The target was the extradiol dioxygenase small subunit and ferredoxin fusion protein from Aquificota.

Target sequence: MVKLKVVVDRTLCEGIGVCVPEAPKYLILDKRHKAVILEPGKDKEKLFQEVAEKKRQEVVLELSDDESEDMFRAAEACPVKAIFIYDPDTGEQLYP

Starting antibody Fv, numbered sequentially along each chain: VH: QVQLQESGPGLVKPSQTLSLTCSFSGFSLSSSSYGVGWIRQPSGKGLEWLAYINYGDVTYYNPSLKSRLTISKDTSKNQVSLKITSVTAADTAVYFCARVHSTYFEYWGQGTLVTVSS VL: DIQMTQSTSSLSASVGDRVTITCRASQRIEVHVAWYQQKPGKAVKLLIYYDDMLESGVPSRFSGSGSGTDYTLTISSLQQEDFATYFCQQYYKGSRTFGQGTKLEIK

All structures and effects on binding described here were a model's best guesses, computed rather than measured.

## Round 1: VH 106 and VL 93

The substitutions were E to S at VH position 106 and K to V at VL position 93. The glutamate had hydrogen-bonded to target H33, and the lysine had rested against target P24.

With this pair, the binder ended up with worse predicted binding, so the starting design stayed. No reliable pose emerged. Shorter side chains may have fallen short of their partners, though neither could be blamed separately.

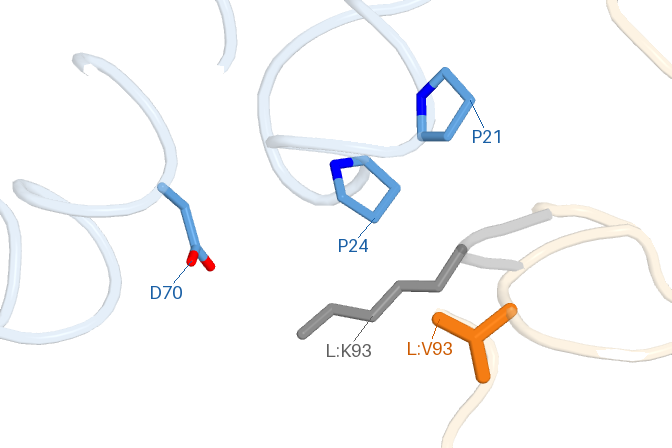
K to V at VL 93, overlaid on the earlier pose, with the old side chain gray, the new one orange, and target P21, P24 and D70 blue. Only one of the repeated predictions is pictured each time, with dashes for its possible hydrogen bonds; the text follows the consensus of the predictions, so the two can differ.

## Round 2: VH 34

Y to R at VH position 34 replaced a CDR-H1 ring that had packed against target H33.

Per the model, this probably impaired recognition of the target, and it was dropped. The arginine's contacts were uncertain, but its positive charge may have been unwelcome near target K31.

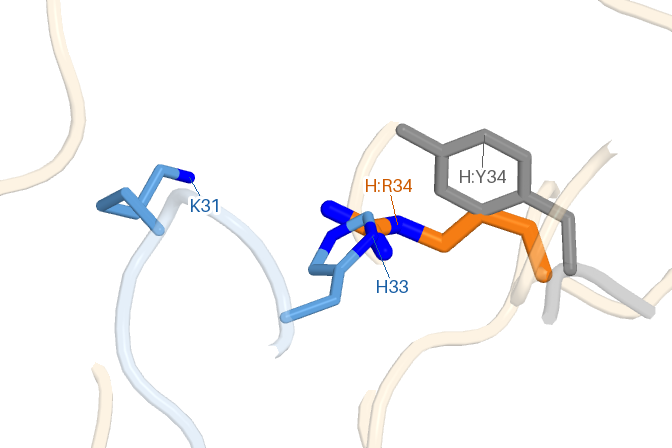
Y to R at VH 34, overlaid on the earlier pose, with target K31 and H33.

## Round 3: VH 54 and VL 30

N to D at VH position 54 came with E to I at VL position 30. The asparagine had made no consistent contact, while the glutamate had leaned on target K25.

Predicted binding afterward was reduced, tentatively, and neither was kept. The complex was poorly defined. Losing an acid beside a lysine, or adding one to CDR-H2, could have been costly.

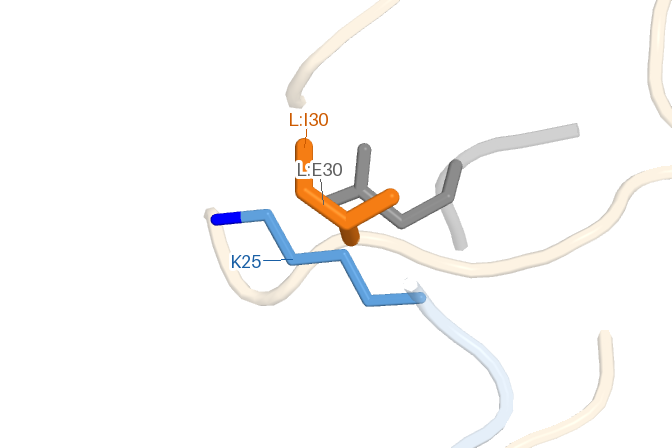
E to I at VL 30, with target K25.

## Round 4: VL 53 and 93

This round combined M to Q at VL position 53 with K to V at VL position 93. The methionine had lain against target helix residues K44, E45 and F48, and the lysine against target P24.

The binder ended up binding worse in the prediction, and both were discarded. Its placement was unreliable. Polar glutamine plausibly suited the phenylalanine ring less well than methionine, though its effect was not isolated.

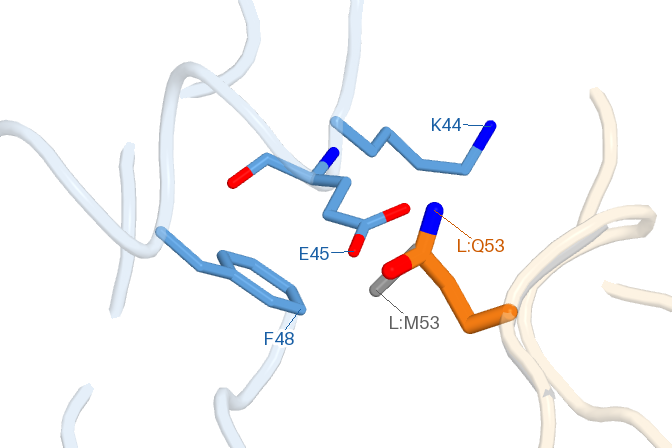
M to Q at VL 53, overlaid on the earlier pose, with target K44, E45 and F48.

## Round 5: VL 31 and 55

V to S at VL position 31 accompanied E to D at VL position 55. The valine had touched target K44, and the glutamate had formed a salt bridge with target K31.

According to the model, the pair probably impaired recognition, so it was set aside. No new contacts could be trusted. Aspartate kept the charge but, being one carbon shorter, may have struggled to reach the lysine.

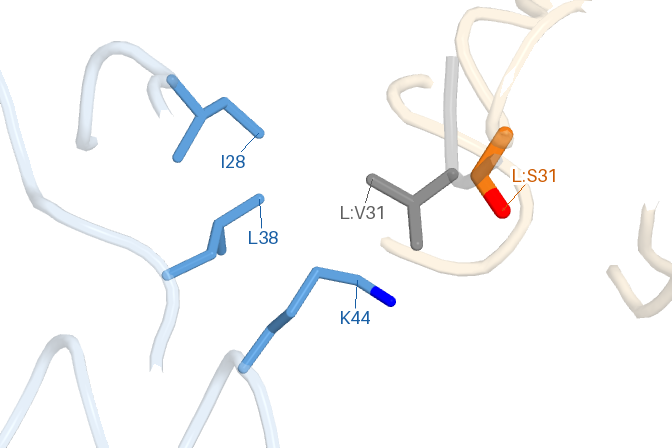
V to S at VL 31, with target I28, L38 and K44.

## Round 6: VL 53

M to W at VL position 53 changed only the residue lying against target K44, E45 and F48.

Computed binding after this substitution was reduced, tentatively, and methionine stayed. The model settled on no clear pose. The helix surface perhaps needed a flexible, nonpolar side chain, which neither rigid tryptophan nor polar glutamine supplied.

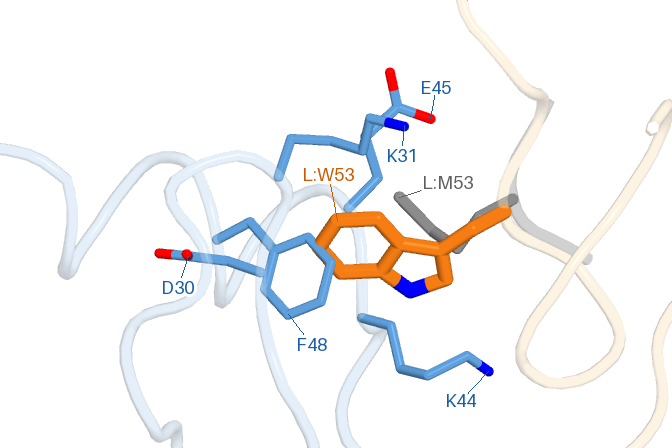
M to W at VL 53, overlaid on the earlier pose, with target D30, K31, K44, E45 and F48.

## Round 7: VL 31 and 50

V to F at VL position 31 joined Y to M at VL position 50. Both original residues had touched target K44. The tyrosine had also packed against target I28 and L29 and hydrogen-bonded to the latter's backbone.

As for this pair, the binder ended up with weaker expected binding, and neither was retained. The geometry was unresolved, but methionine presumably could not replace the tyrosine's flat ring and hydroxyl. The phenylalanine may also have crowded the site.

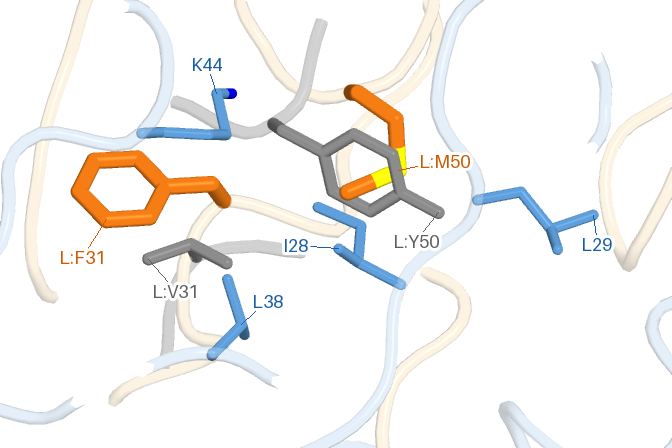
Y to M at VL 50 and V to F at VL 31, with target I28, L29, L38 and K44.

## Round 8: VL 93

K to I at VL position 93 altered only the CDR-L3 residue resting on target P24.

Per the model, isoleucine probably impaired recognition, and lysine remained. There was no dependable structure to inspect. Together with the valine variants, this suggested that a branched, nonpolar side chain suited the position less well than a long, charged one.

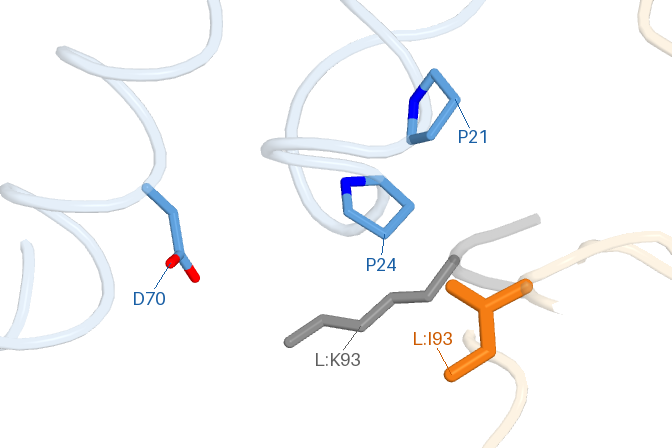
K to I at VL 93, with target P21, P24 and D70.

## Round 9: VL 31 and 53

V to Q at VL position 31 was paired with M to W at VL position 53. Both old residues had contacted target K44, the methionine also reaching target E45 and F48.

Modelled binding was reduced, tentatively, and the pair was dropped. The pose was again doubtful. Tryptophan had already fared worse alone, so little could be learned about the glutamine.

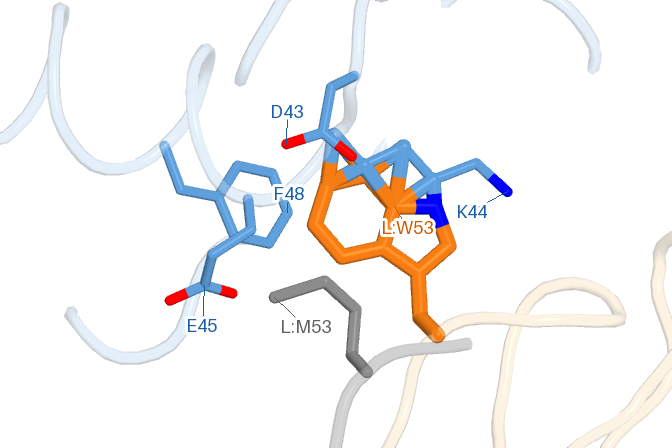
M to W at VL 53, with target D43, K44, E45 and F48.

## Round 10: VH 101 and 103, VL 49

The substitutions were H to N at VH position 101, T to I at VH position 103 and Y to A at VL position 49. The histidine had packed against target L29 and H33, hydrogen-bonding to the latter. The threonine had grazed target L29, and the framework tyrosine had lain against target K31.

The binder ended up with poorer predicted binding, and none was kept. It could not be placed convincingly. Removing both rings likely cost packing surface, although the individual effects were inseparable.

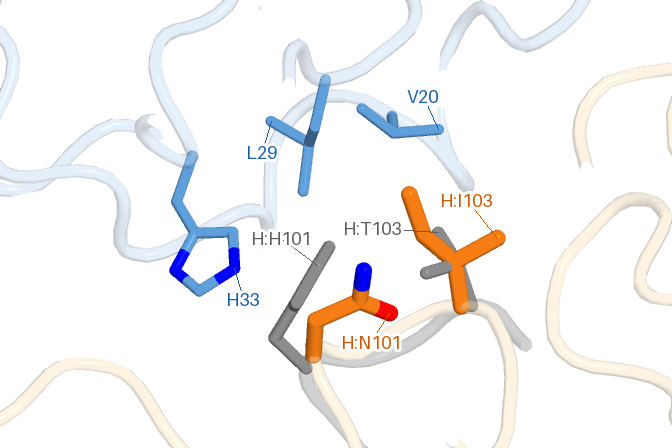
H to N at VH 101 and T to I at VH 103, overlaid on the earlier pose, with target V20, L29 and H33.

## Round 11: VL 31 and 32

V to E at VL position 31 came with H to M at VL position 32. The valine had touched target K44, while the histidine had sat against target P24 and hydrogen-bonded to its backbone.

By the model's estimate, these probably impaired recognition, leaving the start as the best design so far. The new contacts were unclear. Methionine's side chain could not donate that hydrogen bond, a loss that perhaps outweighed any attraction between glutamate and target K44.

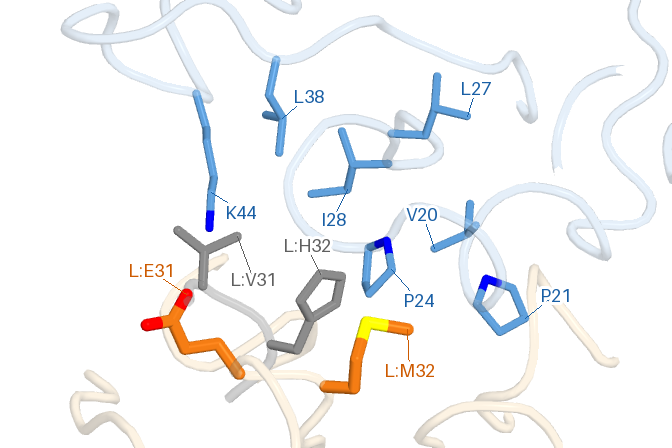
H to M at VL 32 and V to E at VL 31, with target V20, P21, P24, L27, I28, L38 and K44.

## Round 12: VH 34 and 55

Y to D at VH position 34 accompanied Y to F at VH position 55. These tyrosines had packed against target H33 and I16, respectively.

Predicted binding afterward was improved, tentatively, and both entered the best design so far. VH D34 only brushed target H33, VH F55 still met target I16, and VH E106 gained a salt bridge with target K31. Phenylalanine may have better matched the nonpolar isoleucine, or aspartate may have suited the nearby positive charge, but neither was tested alone.

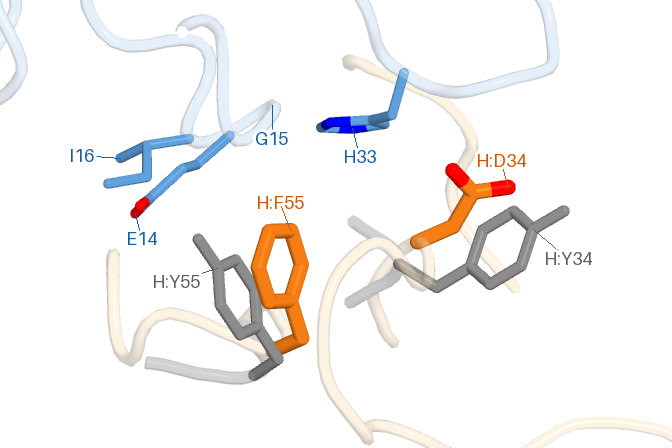
Y to F at VH 55 and Y to D at VH 34, the old binder overlaid on the new pose, with target E14, G15, I16 and H33.

## Round 13: VH 33

S to G at VH position 33 removed a side chain that had no consistent contact by now, although this residue had touched target G15 at the start.

With glycine, the binder ended up binding better in the prediction, and the substitution was carried forward. The backbone of VH G33 hydrogen-bonded to target H33. VH S32 gained a hydrogen bond to the backbone of target E14, and VH V58 met target V18. Glycine's backbone freedom probably let the loop settle more favorably.

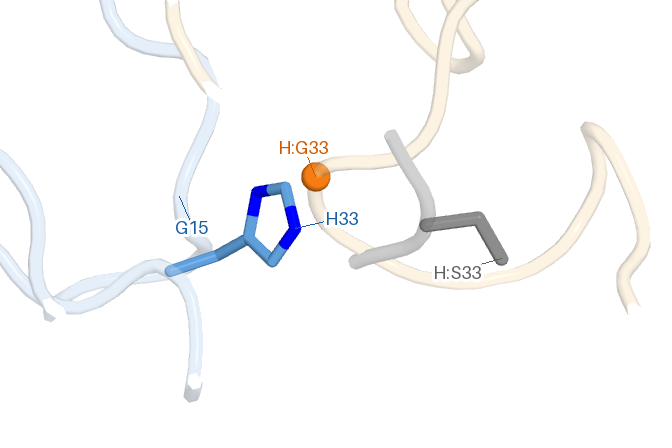
S to G at VH 33, the old binder overlaid on the new pose, with target G15 and H33.

## Round 14: VH 60 and 106, VL 55

This round combined Y to V at VH position 60, E to W at VH position 106 and E to D at VL position 55. The tyrosine had only skimmed target P21, whereas both glutamates had formed salt bridges with target K31.

Per the model, the set probably impaired recognition severely, and it was rejected. No credible pose resulted. Removing one acid and shortening the other plausibly left the lysine poorly paired, though the valine could also have contributed.

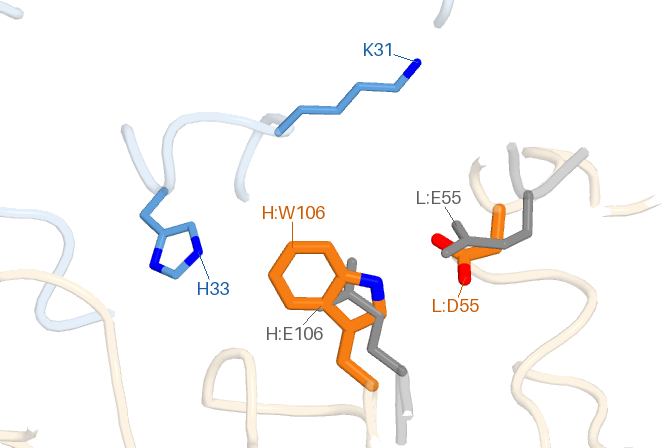
E to W at VH 106 and E to D at VL 55, with target K31 and H33.

## Round 15: VH 34 and 56, VL 29

The substitutions were D to Y at VH position 34, restoring the starting residue, G to Y at VH position 56 and I to D at VL position 29. The old aspartate had grazed target H33, and the other residues had lacked stable contacts.

Computed binding was greatly improved, tentatively, and all were kept. VH Y34 packed against target H33 again, and VH Y56 against target I16 and P79. VH S32 and F55 now leaned on target E14, and VL H32 on target I28. Meanwhile, VL E30 left target K25, and VL Y92 and K93 left target P24.

The added aromatic packing likely outweighed those losses, though no single substitution could be credited. VL D29 made no consistent contact that would explain a contribution.

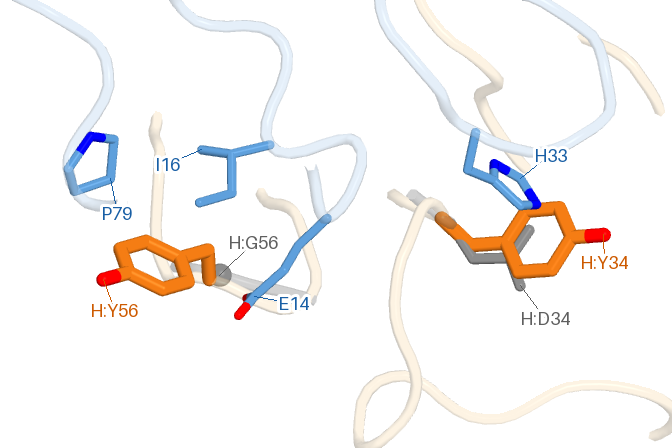
G to Y at VH 56 and D to Y at VH 34, with target E14, I16, H33 and P79.

## Round 16: VH 56 and 101

Y to D at VH position 56 came with H to F at VH position 101. The tyrosine had covered target I16 and P79. The histidine had packed against target L29 and H33, hydrogen-bonding to the latter and to the backbone of target D30.

As for this pair, the binder ended up with far worse predicted binding, and both were discarded. Its position on the target was uncertain. Aspartate presumably suited the nonpolar patch poorly, while phenylalanine lacked histidine's hydrogen-bonding nitrogens. Either could have been responsible.

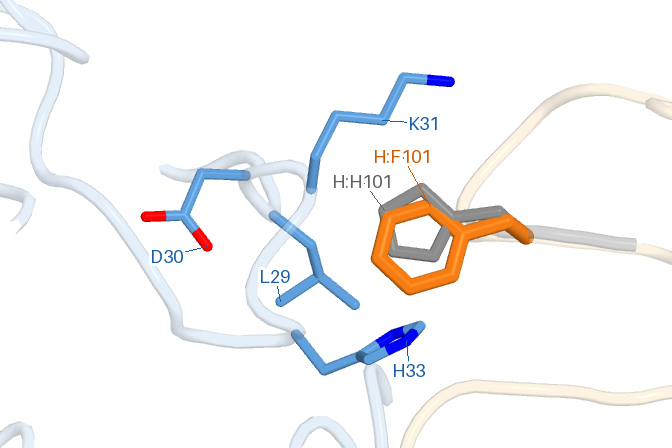
H to F at VH 101, overlaid on the earlier pose, with target L29, D30, K31 and H33.

## What the predictions favored

The round 15 design was best overall, with far better predicted binding than the start. It carried S to G at VH 33, Y to F at VH 55, G to Y at VH 56 and I to D at VL 29.

Final design: VH: QVQLQESGPGLVKPSQTLSLTCSFSGFSLSSSGYGVGWIRQPSGKGLEWLAYINFYDVTYYNPSLKSRLTISKDTSKNQVSLKITSVTAADTAVYFCARVHSTYFEYWGQGTLVTVSS VL: DIQMTQSTSSLSASVGDRVTITCRASQRDEVHVAWYQQKPGKAVKLLIYYDDMLESGVPSRFSGSGSGTDYTLTISSLQQEDFATYFCQQYYKGSRTFGQGTKLEIK

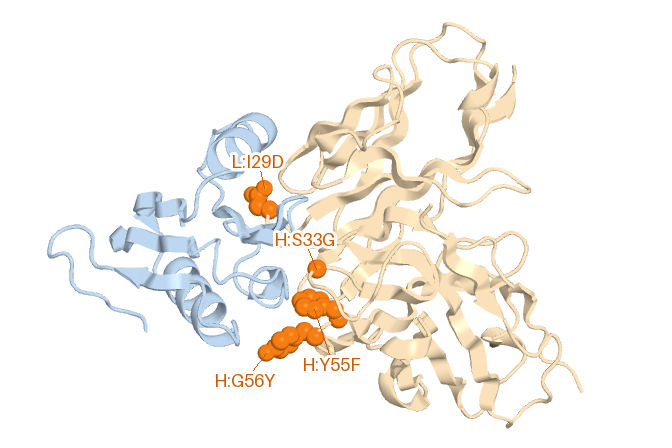
The whole final complex, with the target pale blue, the binder pale orange and side chains differing from the start as orange spheres.

The predictions favored aromatic rings at VH 55 and 56 around target I16, and tyrosine at VH 34 against target H33, with flexible glycine at VH 33. They also favored rings able both to pack and to hydrogen-bond, namely VH H101, VL H32 and VL Y50, along the target stretch from P24 to H33.

The target's lysines were best met by acids with packing alongside. VH E106 and VL E55 paired with target K31, supported by VH Y104 and VL Y49. VL D52 paired with target K44, next to flexible, nonpolar VL M53.

Single substitutions argued against arginine at VH 34, tryptophan at VL 53 and isoleucine at VL 93. Combined substitutions argued, less directly, against removing or shortening the acids around target K31, placing a charge against target I16 and P79, or giving up the hydrogen-bonding rings.